# Designing a nanobody against a sulfur carrier protein

The target is the molybdopterin synthase sulfur carrier subunit from Marinagarivorans: MSSIKLCFFAALSESLGVRDENYPLDSTISLDALKKALTQRGQHWQALADPSILCAINQEMAAGNPDINPNDEVAFFPPVTGG

The starting binder is a 126-residue nanobody: DVQLVESGGGLVQAGGSLRLSCAASGFTYGDTLDYWGRQAPGKGREWVSGINYDGSFTAYASSVKGRFTISRDNAKNTLYLQMNNLKPEDTALYYCVKGVTIYDYSTGTYYDESYWGQGTQVTVSS

Folding the sequences together gives this model.
């Protein structure tokens, strides 16, 4: 069973109570599909639904809705716009 | 008072290198994500590279990945950006951000207590 590594940082990891996890994934999905699956886990996961949440795939900032492949590392972190 | 001071910018020819520094004072500890941003004349701000507290995670904008390296020295409370193979399109004001962002479940919004430096200019000539 292939997987990806999910990582959550800063206020996002505190909100979710999770720093990282292995997420089973046998085939390619889109970033939007991954986010949808994660937000369906429960109320606390709605923090991830904010469109301003940033995402990096294999240490490269994602733009648009890229594909995620098995063995990728996917990191999520909160918006960085200052007040 | 948290203060951030960037240094190391300057004029460099294309293909050259620079190392930027961001010295922080008044820093409070916590699980933070710190980053470098840049703003070219007449353009919006662009996220360049970020690093977490212990340096175990780094990320880069696609336009700089493979050329720039972010690092930190927690003993000196300093953030670095090593910039190699510089291009004219890298010309910008580079600034550091020390981010403290908190999610409020009751409002569904983020509270942003991020701190910003004034920036250091990088100019890359062809």
């Amino acid at each position: 069973m292939s997987s990806i590594k999910l990582c959550f940082f800063a206020a996002l990891s505190e909100s979710l109570g999770v720093r990282d996890e292995n997420y089973p994934l046998d085939s390619t999905i889109s970033l939007d599909a991954l986010k949808k699956a994660l937000t369906q886990r429960g109320q606390h996961w709605q923090a991830l639904a904010d469109p301003s949440i940033l995402c990096a795939i294999n240490q490269e900032m994602a733009a648009g809705n890229p594909d995620i492949n098995p063995n990728d590392e996917v990191a999520f972190f909160p918006p960085v716009t200052g007040g | 008072d948290v203060q951030l001071v960037e240094s190391g910018g300057g004029l460099v020819q294309a293909g050259g290198s620079l190392r930027l520094s961001c010295a922080a004072s008044g820093f409070t500890y916590g699980d933070t994500l710190d980053y470098w941003g840049r703003q070219a004349p007449g353009k919006g701000r662009e996220w360049v590279s970020g690093i977490n507290y212990d340096g175990s995670f780094t990320a880069y904008a696609s336009s700089v990945k493979g050329r720039f390296t972010i690092s930190r020295d927690n003993a000196k409370n300093t953030l670095y950006l090593q910039m190699n193979n510089l291009k004219p399109e890298d010309t910008a004001l580079y600034y550091c951000v020390k981010g403290v962002t908190i999610y409020d479940y009751s409002t569904g919004t983020y509270y942003d207590e991020s701190y910003w430096g004034q920036g250091t200019q990088v100019t890359v000539s062809s």

The site includes a nonpolar target patch around Phe9, Ala75 and Phe77, a loop from Asn58 to Met61, and the tail from Pro78 onward. The binder meets it with its framework and its three variable loops, CDR1, CDR2 and CDR3. Numbering is sequential along each chain and follows no antibody scheme.

Every structure here is modelled, and every binding outcome is a prediction drawn from those models rather than a measurement. Each design is made from the best design so far and compared with it, and its mutations are carried forward only where stated.

## CDR1 and its surroundings

Q: Binder Leu33 rests against target Phe77. Could Leu33 to Arg give the binder a tighter hold?

A: No, the predicted hold is far looser. The model finds no reliable pose, so there are no new contacts to inspect. A charged side chain is probably costly to bury against an aromatic patch.

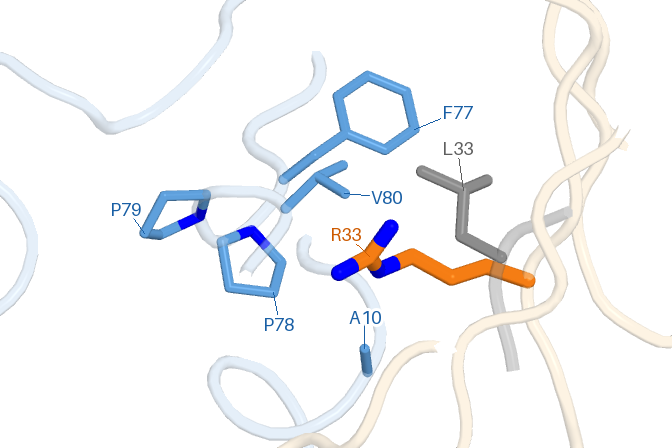
Leu33 to Arg, with the old side chain in gray, the new one in orange, and target residues including Phe77 and Val80 in blue. Each close-up shows one of several predicted models, with close polar atoms joined by dashes; the discussion ignores those that don't recur across predictions.

Q: Binder Ala59, in CDR2, touches target Gln59. What happens to binding with Ala59 to Asn?

A: Predicted binding deteriorates sharply, and the binder cannot be placed with confidence. The larger, polar side chain may disturb the neighboring backbone pairing between binder Tyr60 and the target loop.

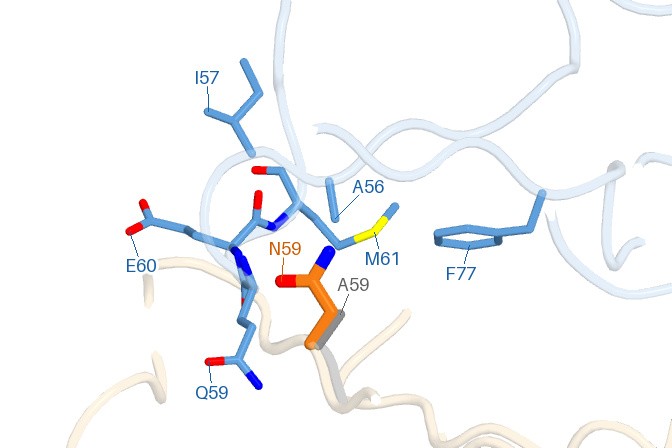
Ala59 to Asn, laid onto the earlier pose, near target Gln59, Glu60 and Met61.

Q: Binder Asp31 forms a salt bridge with target Arg19, and binder Leu33 touches target Phe77. What would you expect from Asp31 to Gly together with Leu33 to Ile?

A: Binding is expected to weaken, and no dependable pose emerges. Either the missing charge or isoleucine's branching near the backbone could be responsible.

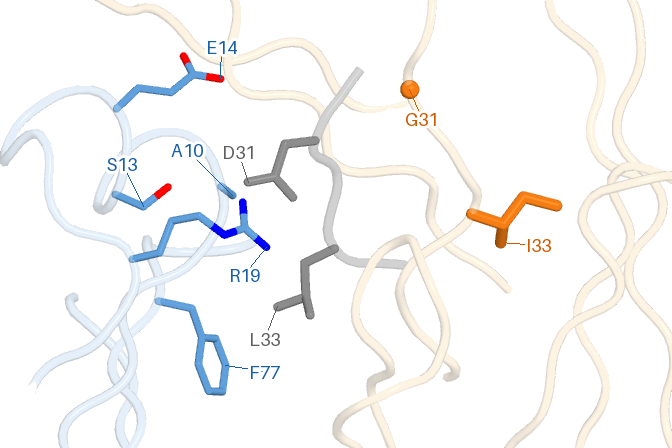
Asp31 to Gly and Leu33 to Ile, laid onto the earlier pose, near target Arg19 and Phe77.

Q: Binder Leu33 meets target Phe77, while binder Tyr103 lies against target Ser15 and Ala47. Could Leu33 to Pro with Tyr103 to Thr tighten the hold?

A: No, the computed hold is looser and the pose uncertain. Proline may distort CDR1 and threonine has less reach than tyrosine, but their effects cannot be separated.

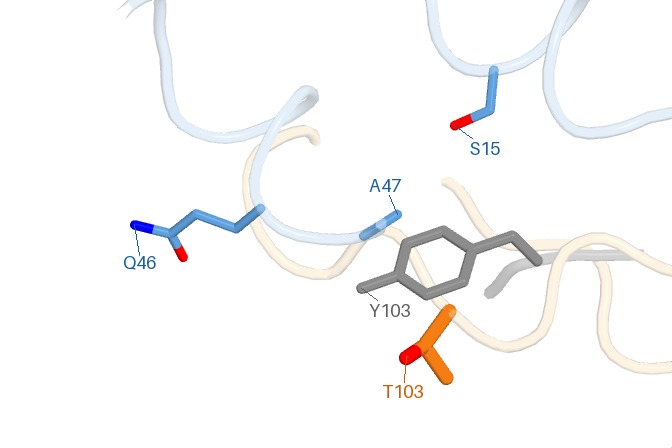
Tyr103 to Thr near target Ser15, Gln46 and Ala47.

Q: Binder Thr32 and Thr107 have no consistent target contact. What happens when the binder carries Thr32 to Asp and Thr107 to His?

A: Predicted binding improves, and both mutations are carried forward. Asp32 touches target Ala10, while His107 finds no steady partner. Binder Tyr110, Asp112 and Trp116 gain contacts with target Ala11, Val80 and Thr81 respectively, although binder Tyr105 loses a hydrogen bond. The loops may settle better, but neither mutation can be credited alone.

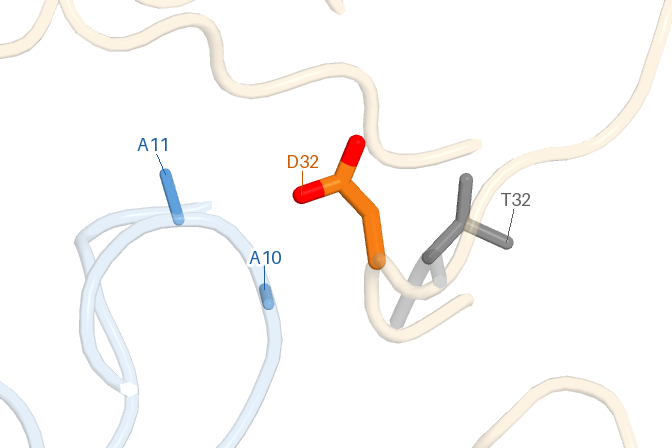
Thr32 to Asp beside target Ala10 and Ala11.

Q: Binder Leu33 still sits against target Phe77. What would you expect Leu33 to Met to do, if anything?

A: It is predicted to strengthen binding, giving a new best design so far. Met33 reaches target Phe9 as well as Phe77, and binder Trp47 moves from target Met61 to Val80. A flexible, unbranched, nonpolar chain probably fits the two rings better.

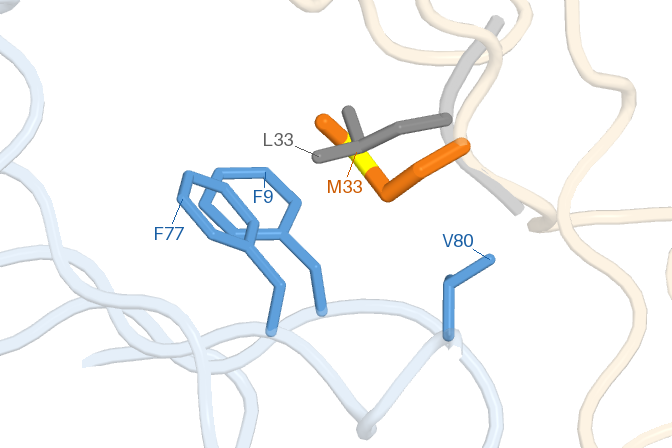
Leu33 to Met with target Phe9, Phe77 and Val80.

## The binder's aromatic contacts and their neighbors

Q: Binder Tyr110, in CDR3, touches target Ala11 and Ala47 and hydrogen-bonds to target Ser15. Could Tyr110 to Lys give a tighter hold?

A: No, the modelled hold is looser. Lys110 only grazes target Ser52, and binder Asp112 loses its hydrogen bonds to the backbone of the target's tail. The long, charged chain may prefer solvent to the surface around target Ala11.

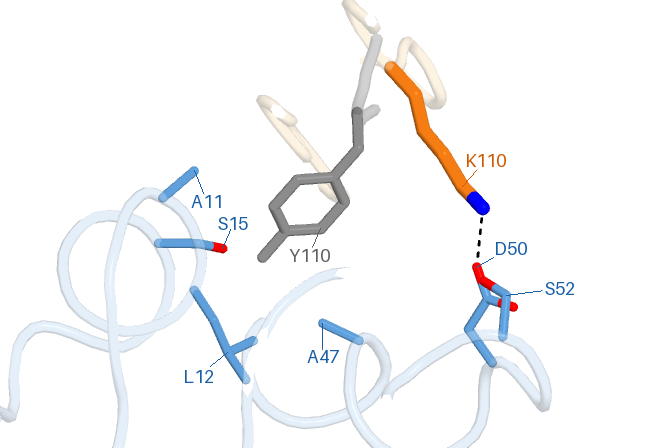
Tyr110 to Lys with target Ala11, Ser15, Ala47 and Ser52.

Q: Binder Phe57, in CDR2, covers target Phe9, Ala75 and Phe77. What happens to binding with Phe57 to Leu?

A: Computed binding deteriorates. Leu57 keeps the same partners, but binder Thr58 loses its backbone hydrogen bond to target Gln59. Leucine probably covers this patch less fully than a flat ring does.

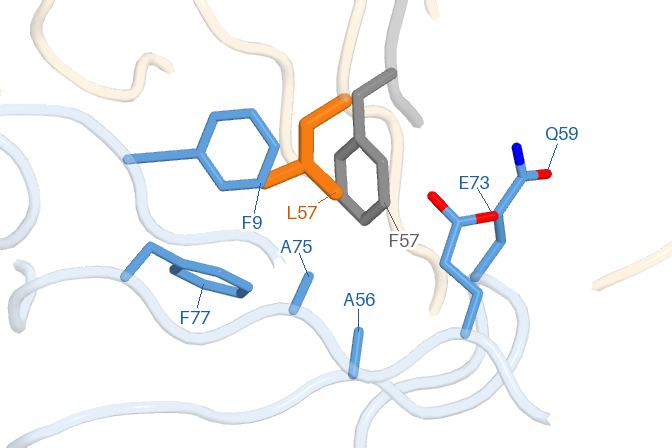
Phe57 to Leu facing target Phe9, Ala75 and Phe77.

Q: With binder Phe57 again on target Phe9, Ala75 and Phe77, what would you expect from Phe57 to Trp?

A: Binding is predicted to weaken. Trp57 keeps those partners, adds target Ala56 and hydrogen-bonds to target Glu73. However, nearby packing rearranges, and binder Tyr35 loses target Leu54. The bulkier ring may gain its contacts at its neighbors' expense.

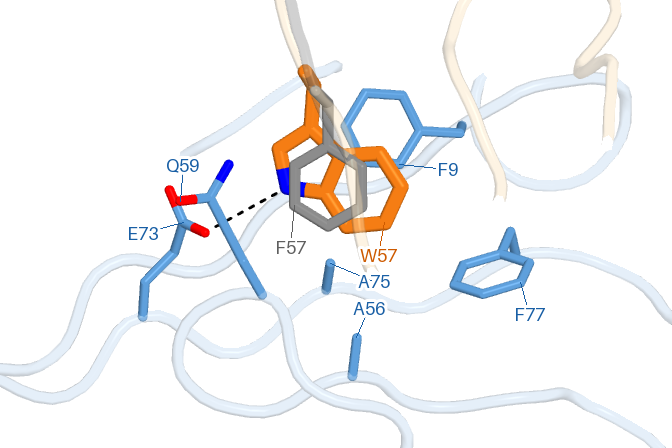
Phe57 to Trp with target Phe9, Ala56, Glu73 and Phe77.

Q: Binder Asp31 now only brushes target Ala10, as binder Val97 does target Val80. Could Asp31 to Tyr with Val97 to Leu tighten the hold?

A: No, the predicted hold stays similar. Leu97, in CDR3, settles against target Val80, while Tyr31 has no lasting contact. The pose shifts, and the contacts gained may simply offset those lost.

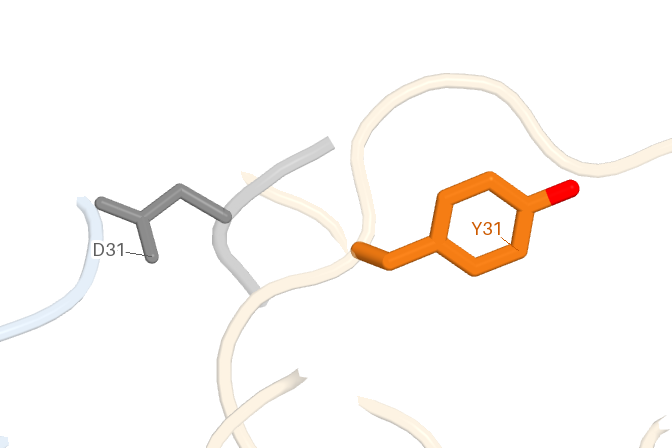
Asp31 to Tyr, with the old binder laid onto the new pose and no target residue close enough to draw.

Q: Binder Tyr35 touches target Leu54, Met61 and Val80, and binder Ala59 touches target Gln59 and Met61. What happens with Tyr35 to Phe plus Ala59 to Ser?

A: Modelled binding deteriorates. Both new residues keep the same partners, so their contacts do not explain it. Binder Asp31 comes near the like charge of target Glu14, which may contribute.

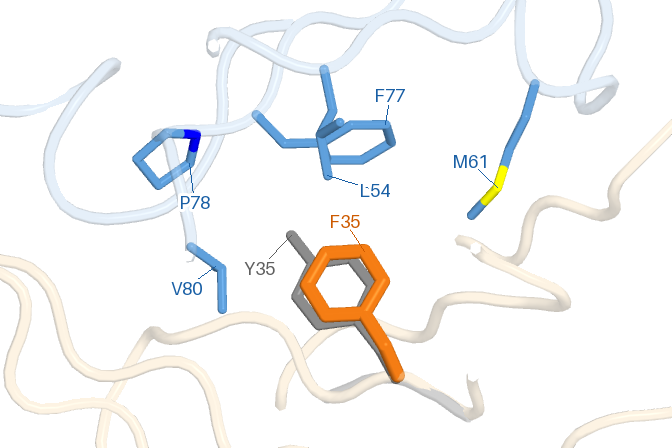
Tyr35 to Phe among target Leu54, Met61 and Val80.

Q: Binder Phe57 lies on target Phe9, Ala75 and Phe77. What would you expect Phe57 to Tyr to do?

A: It is predicted to strengthen binding, and the mutation is kept. Tyr57 retains those partners and also touches target Gln59, while binder Trp47 regains target Met61. Tyrosine probably preserves the fit of a single ring while extending toward the patch's polar rim.

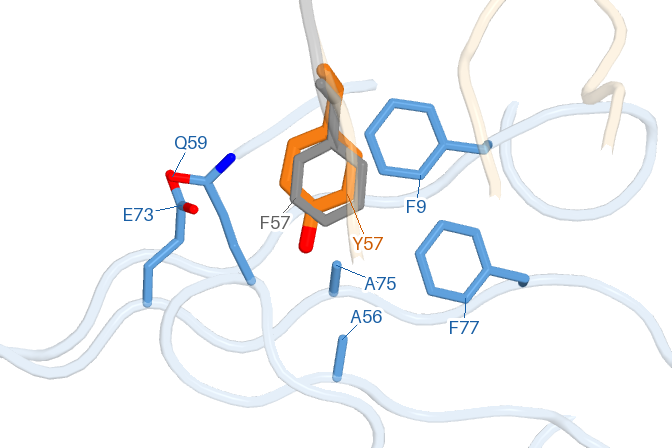
Phe57 to Tyr with target Phe9, Gln59, Ala75 and Phe77.

Q: Binder Thr58 hydrogen-bonds to target Gln59 through both backbone and side chain. Could Thr58 to Pro give a tighter hold?

A: No, a looser hold is expected. Pro58 still touches target Gln59, but the hydrogen bonds disappear. Proline has neither a backbone NH nor a hydroxyl, which likely accounts for the loss.

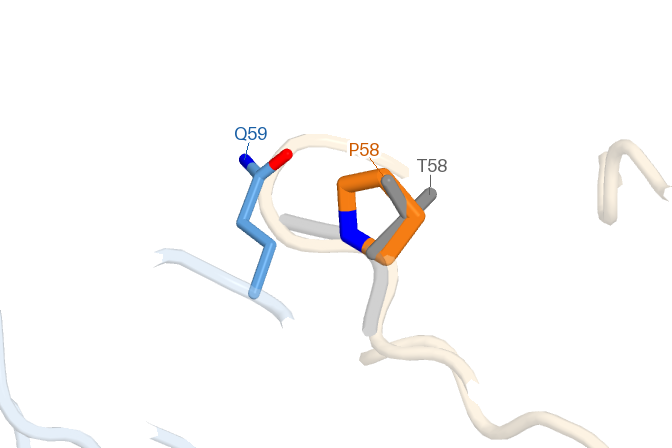
Thr58 to Pro beside target Gln59.

Q: Binder Tyr53, in CDR2, has no steady partner on the target. What happens to binding with Tyr53 to Glu?

A: Predicted binding stays level. Glu53 does not engage the target either, so its charge is probably accommodated by solvent.

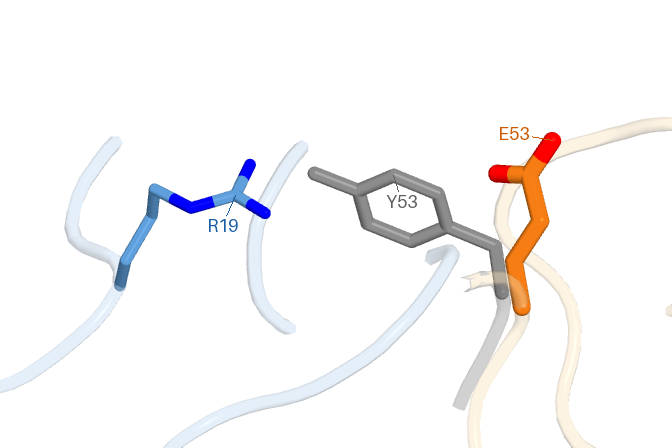
Tyr53 to Glu with target Arg19.

Q: In CDR1, binder Asp31 now has no regular contact, and binder Tyr35 touches target Val80. What would you expect from Asp31 to Thr with Tyr35 to Trp?

A: Computed binding strengthens, making this the best design so far. Trp35 spans target Leu54, Met61, Phe77 and Val80, while Thr31 has no steady contact. Binder Val97 also closes against target Val80. The larger ring plausibly fills a nonpolar space, though removing the charge at position 31 could matter too.

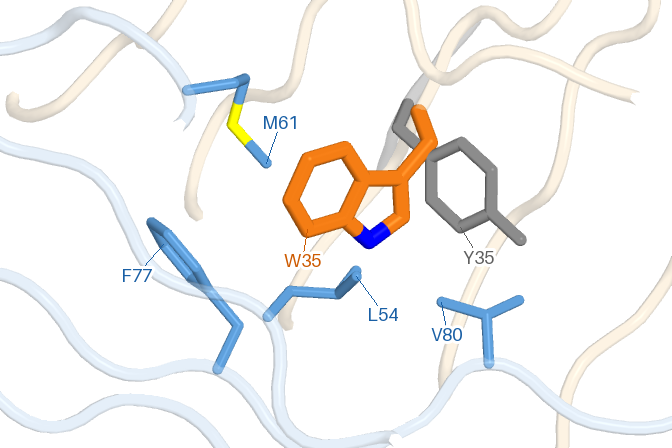
Tyr35 to Trp among target Leu54, Met61, Phe77 and Val80.

## CDR3 against the target's helix and tail

Q: Binder Thr101 touches target Ala11 and hydrogen-bonds to its backbone. Could Thr101 to Phe tighten the hold?

A: No, the predicted hold is much looser. Phe101 touches target Ala11 and Pro78 but lacks the hydrogen bond. Binder Asp112 also loses its bond to target Ala11 and turns to target Thr81. The ring probably crowds a compact polar arrangement.

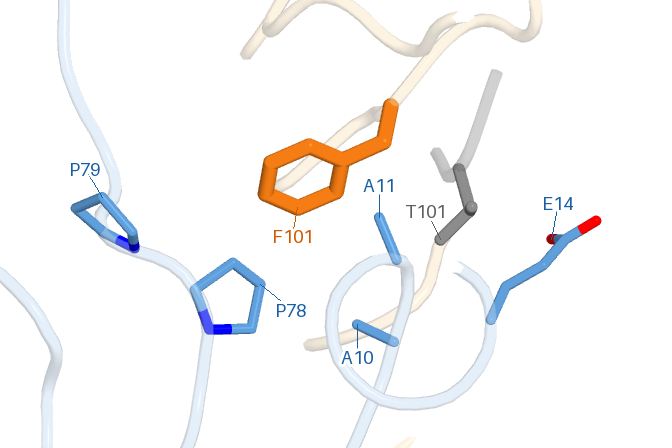
Thr101 to Phe near target Ala11 and Pro78.

Q: Binder Ser114 lightly brushes target Val80 and Thr81. What happens to binding with Ser114 to Thr?

A: Modelled binding stays about level. Thr114 gains a hydrogen bond to the backbone of target Thr81, but this may do little more than replace a bond to water.

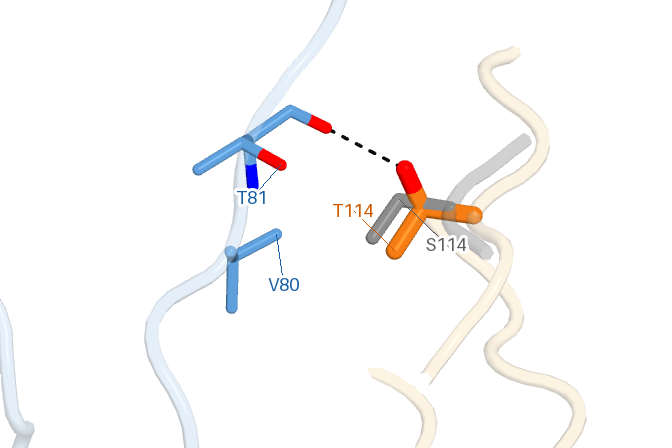
Ser114 to Thr beside target Val80 and Thr81.

Q: Binder Tyr110 now rests on target Ala11 and Glu14. What would you expect Tyr110 to Thr to do, if anything?

A: Probably nothing, as predicted binding is similar. Thr110 keeps both partners. Compared with the earlier lysine, this suggests that staying against the helix matters more than having a ring.

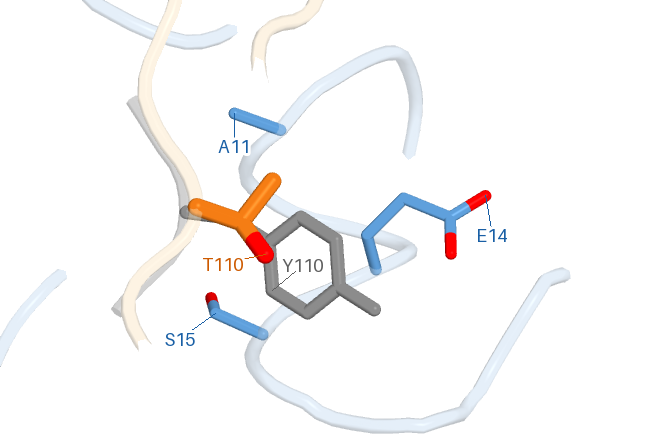
Tyr110 to Thr with target Ala11, Glu14 and Ser15.

Q: Binder Tyr110 touches target Ala11 and Glu14. Binder Asp112 touches target Ala11 and Pro78 and hydrogen-bonds to the Ala11 backbone. Could Tyr110 to Leu with Asp112 to Lys give a tighter hold?

A: No, the computed hold is far looser. Both residues leave the helix. Leu110 meets target Pro78 and Pro79, while Lys112 meets target Pro79 and Val80 and makes a backbone hydrogen bond to target Thr81. Losing the aspartate's bond is a plausible cause, but neither mutation is tested alone.

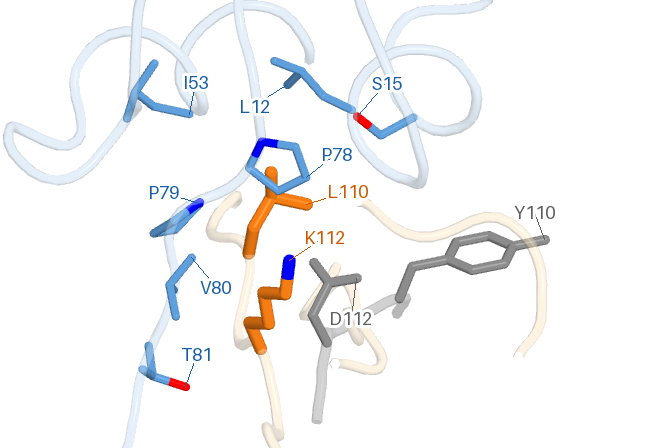
Tyr110 to Leu and Asp112 to Lys, with the old binder laid onto the new pose, near target Pro78, Pro79, Val80 and Thr81.

## The whole interface

The best design overall carries Asp31 to Thr, Thr32 to Asp, Leu33 to Met, Tyr35 to Trp, Phe57 to Tyr and Thr107 to His. It is predicted to bind far better than the start, with a confidently modelled interface.

Its sequence is: DVQLVESGGGLVQAGGSLRLSCAASGFTYGTDMDWWGRQAPGKGREWVSGINYDGSYTAYASSVKGRFTISRDNAKNTLYLQMNNLKPEDTALYYCVKGVTIYDYSHGTYYDESYWGQGTQVTVSS

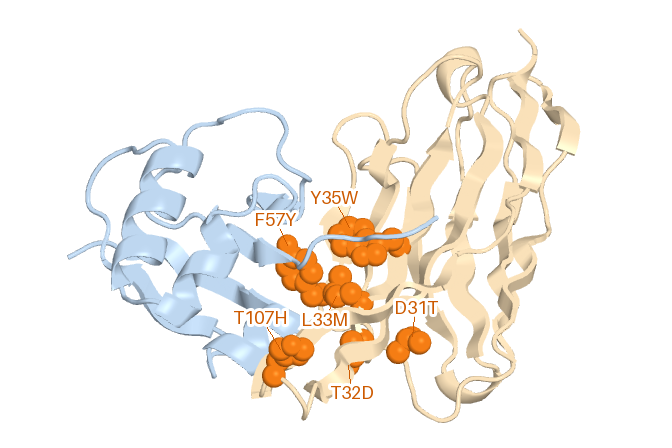
The final complex, with the target in pale blue, the binder in pale orange, and side chains that differ from the start as orange spheres.

The predictions favor a binder that covers the target's nonpolar face with well-fitted side chains. That means flexible Met33 on target Phe9 and Phe77, and a single aromatic ring at binder position 57, preferably tyrosine. Broad Trp35 across target Leu54, Met61, Phe77 and Val80 also appears useful, as does Asp32 on target Ala10, though each arrives with a second mutation.

Around this core, the predictions favor preserving hydrogen bonds. Binder Thr58 and Tyr60 pair with the target loop at Gln59, with small Ala59 between them. Short, polar Thr101 and Asp112 on the binder hold the backbone of target Ala11, and binder Trp116 lies along the tail.

The models argue against arginine at binder position 33, leucine or tryptophan at 57, proline at 58, asparagine at 59, a bulky ring at 101, and lysine at 110 or, less certainly, 112. They tolerate Glu53, Thr110 and Thr114 in the binder without a clear predicted gain.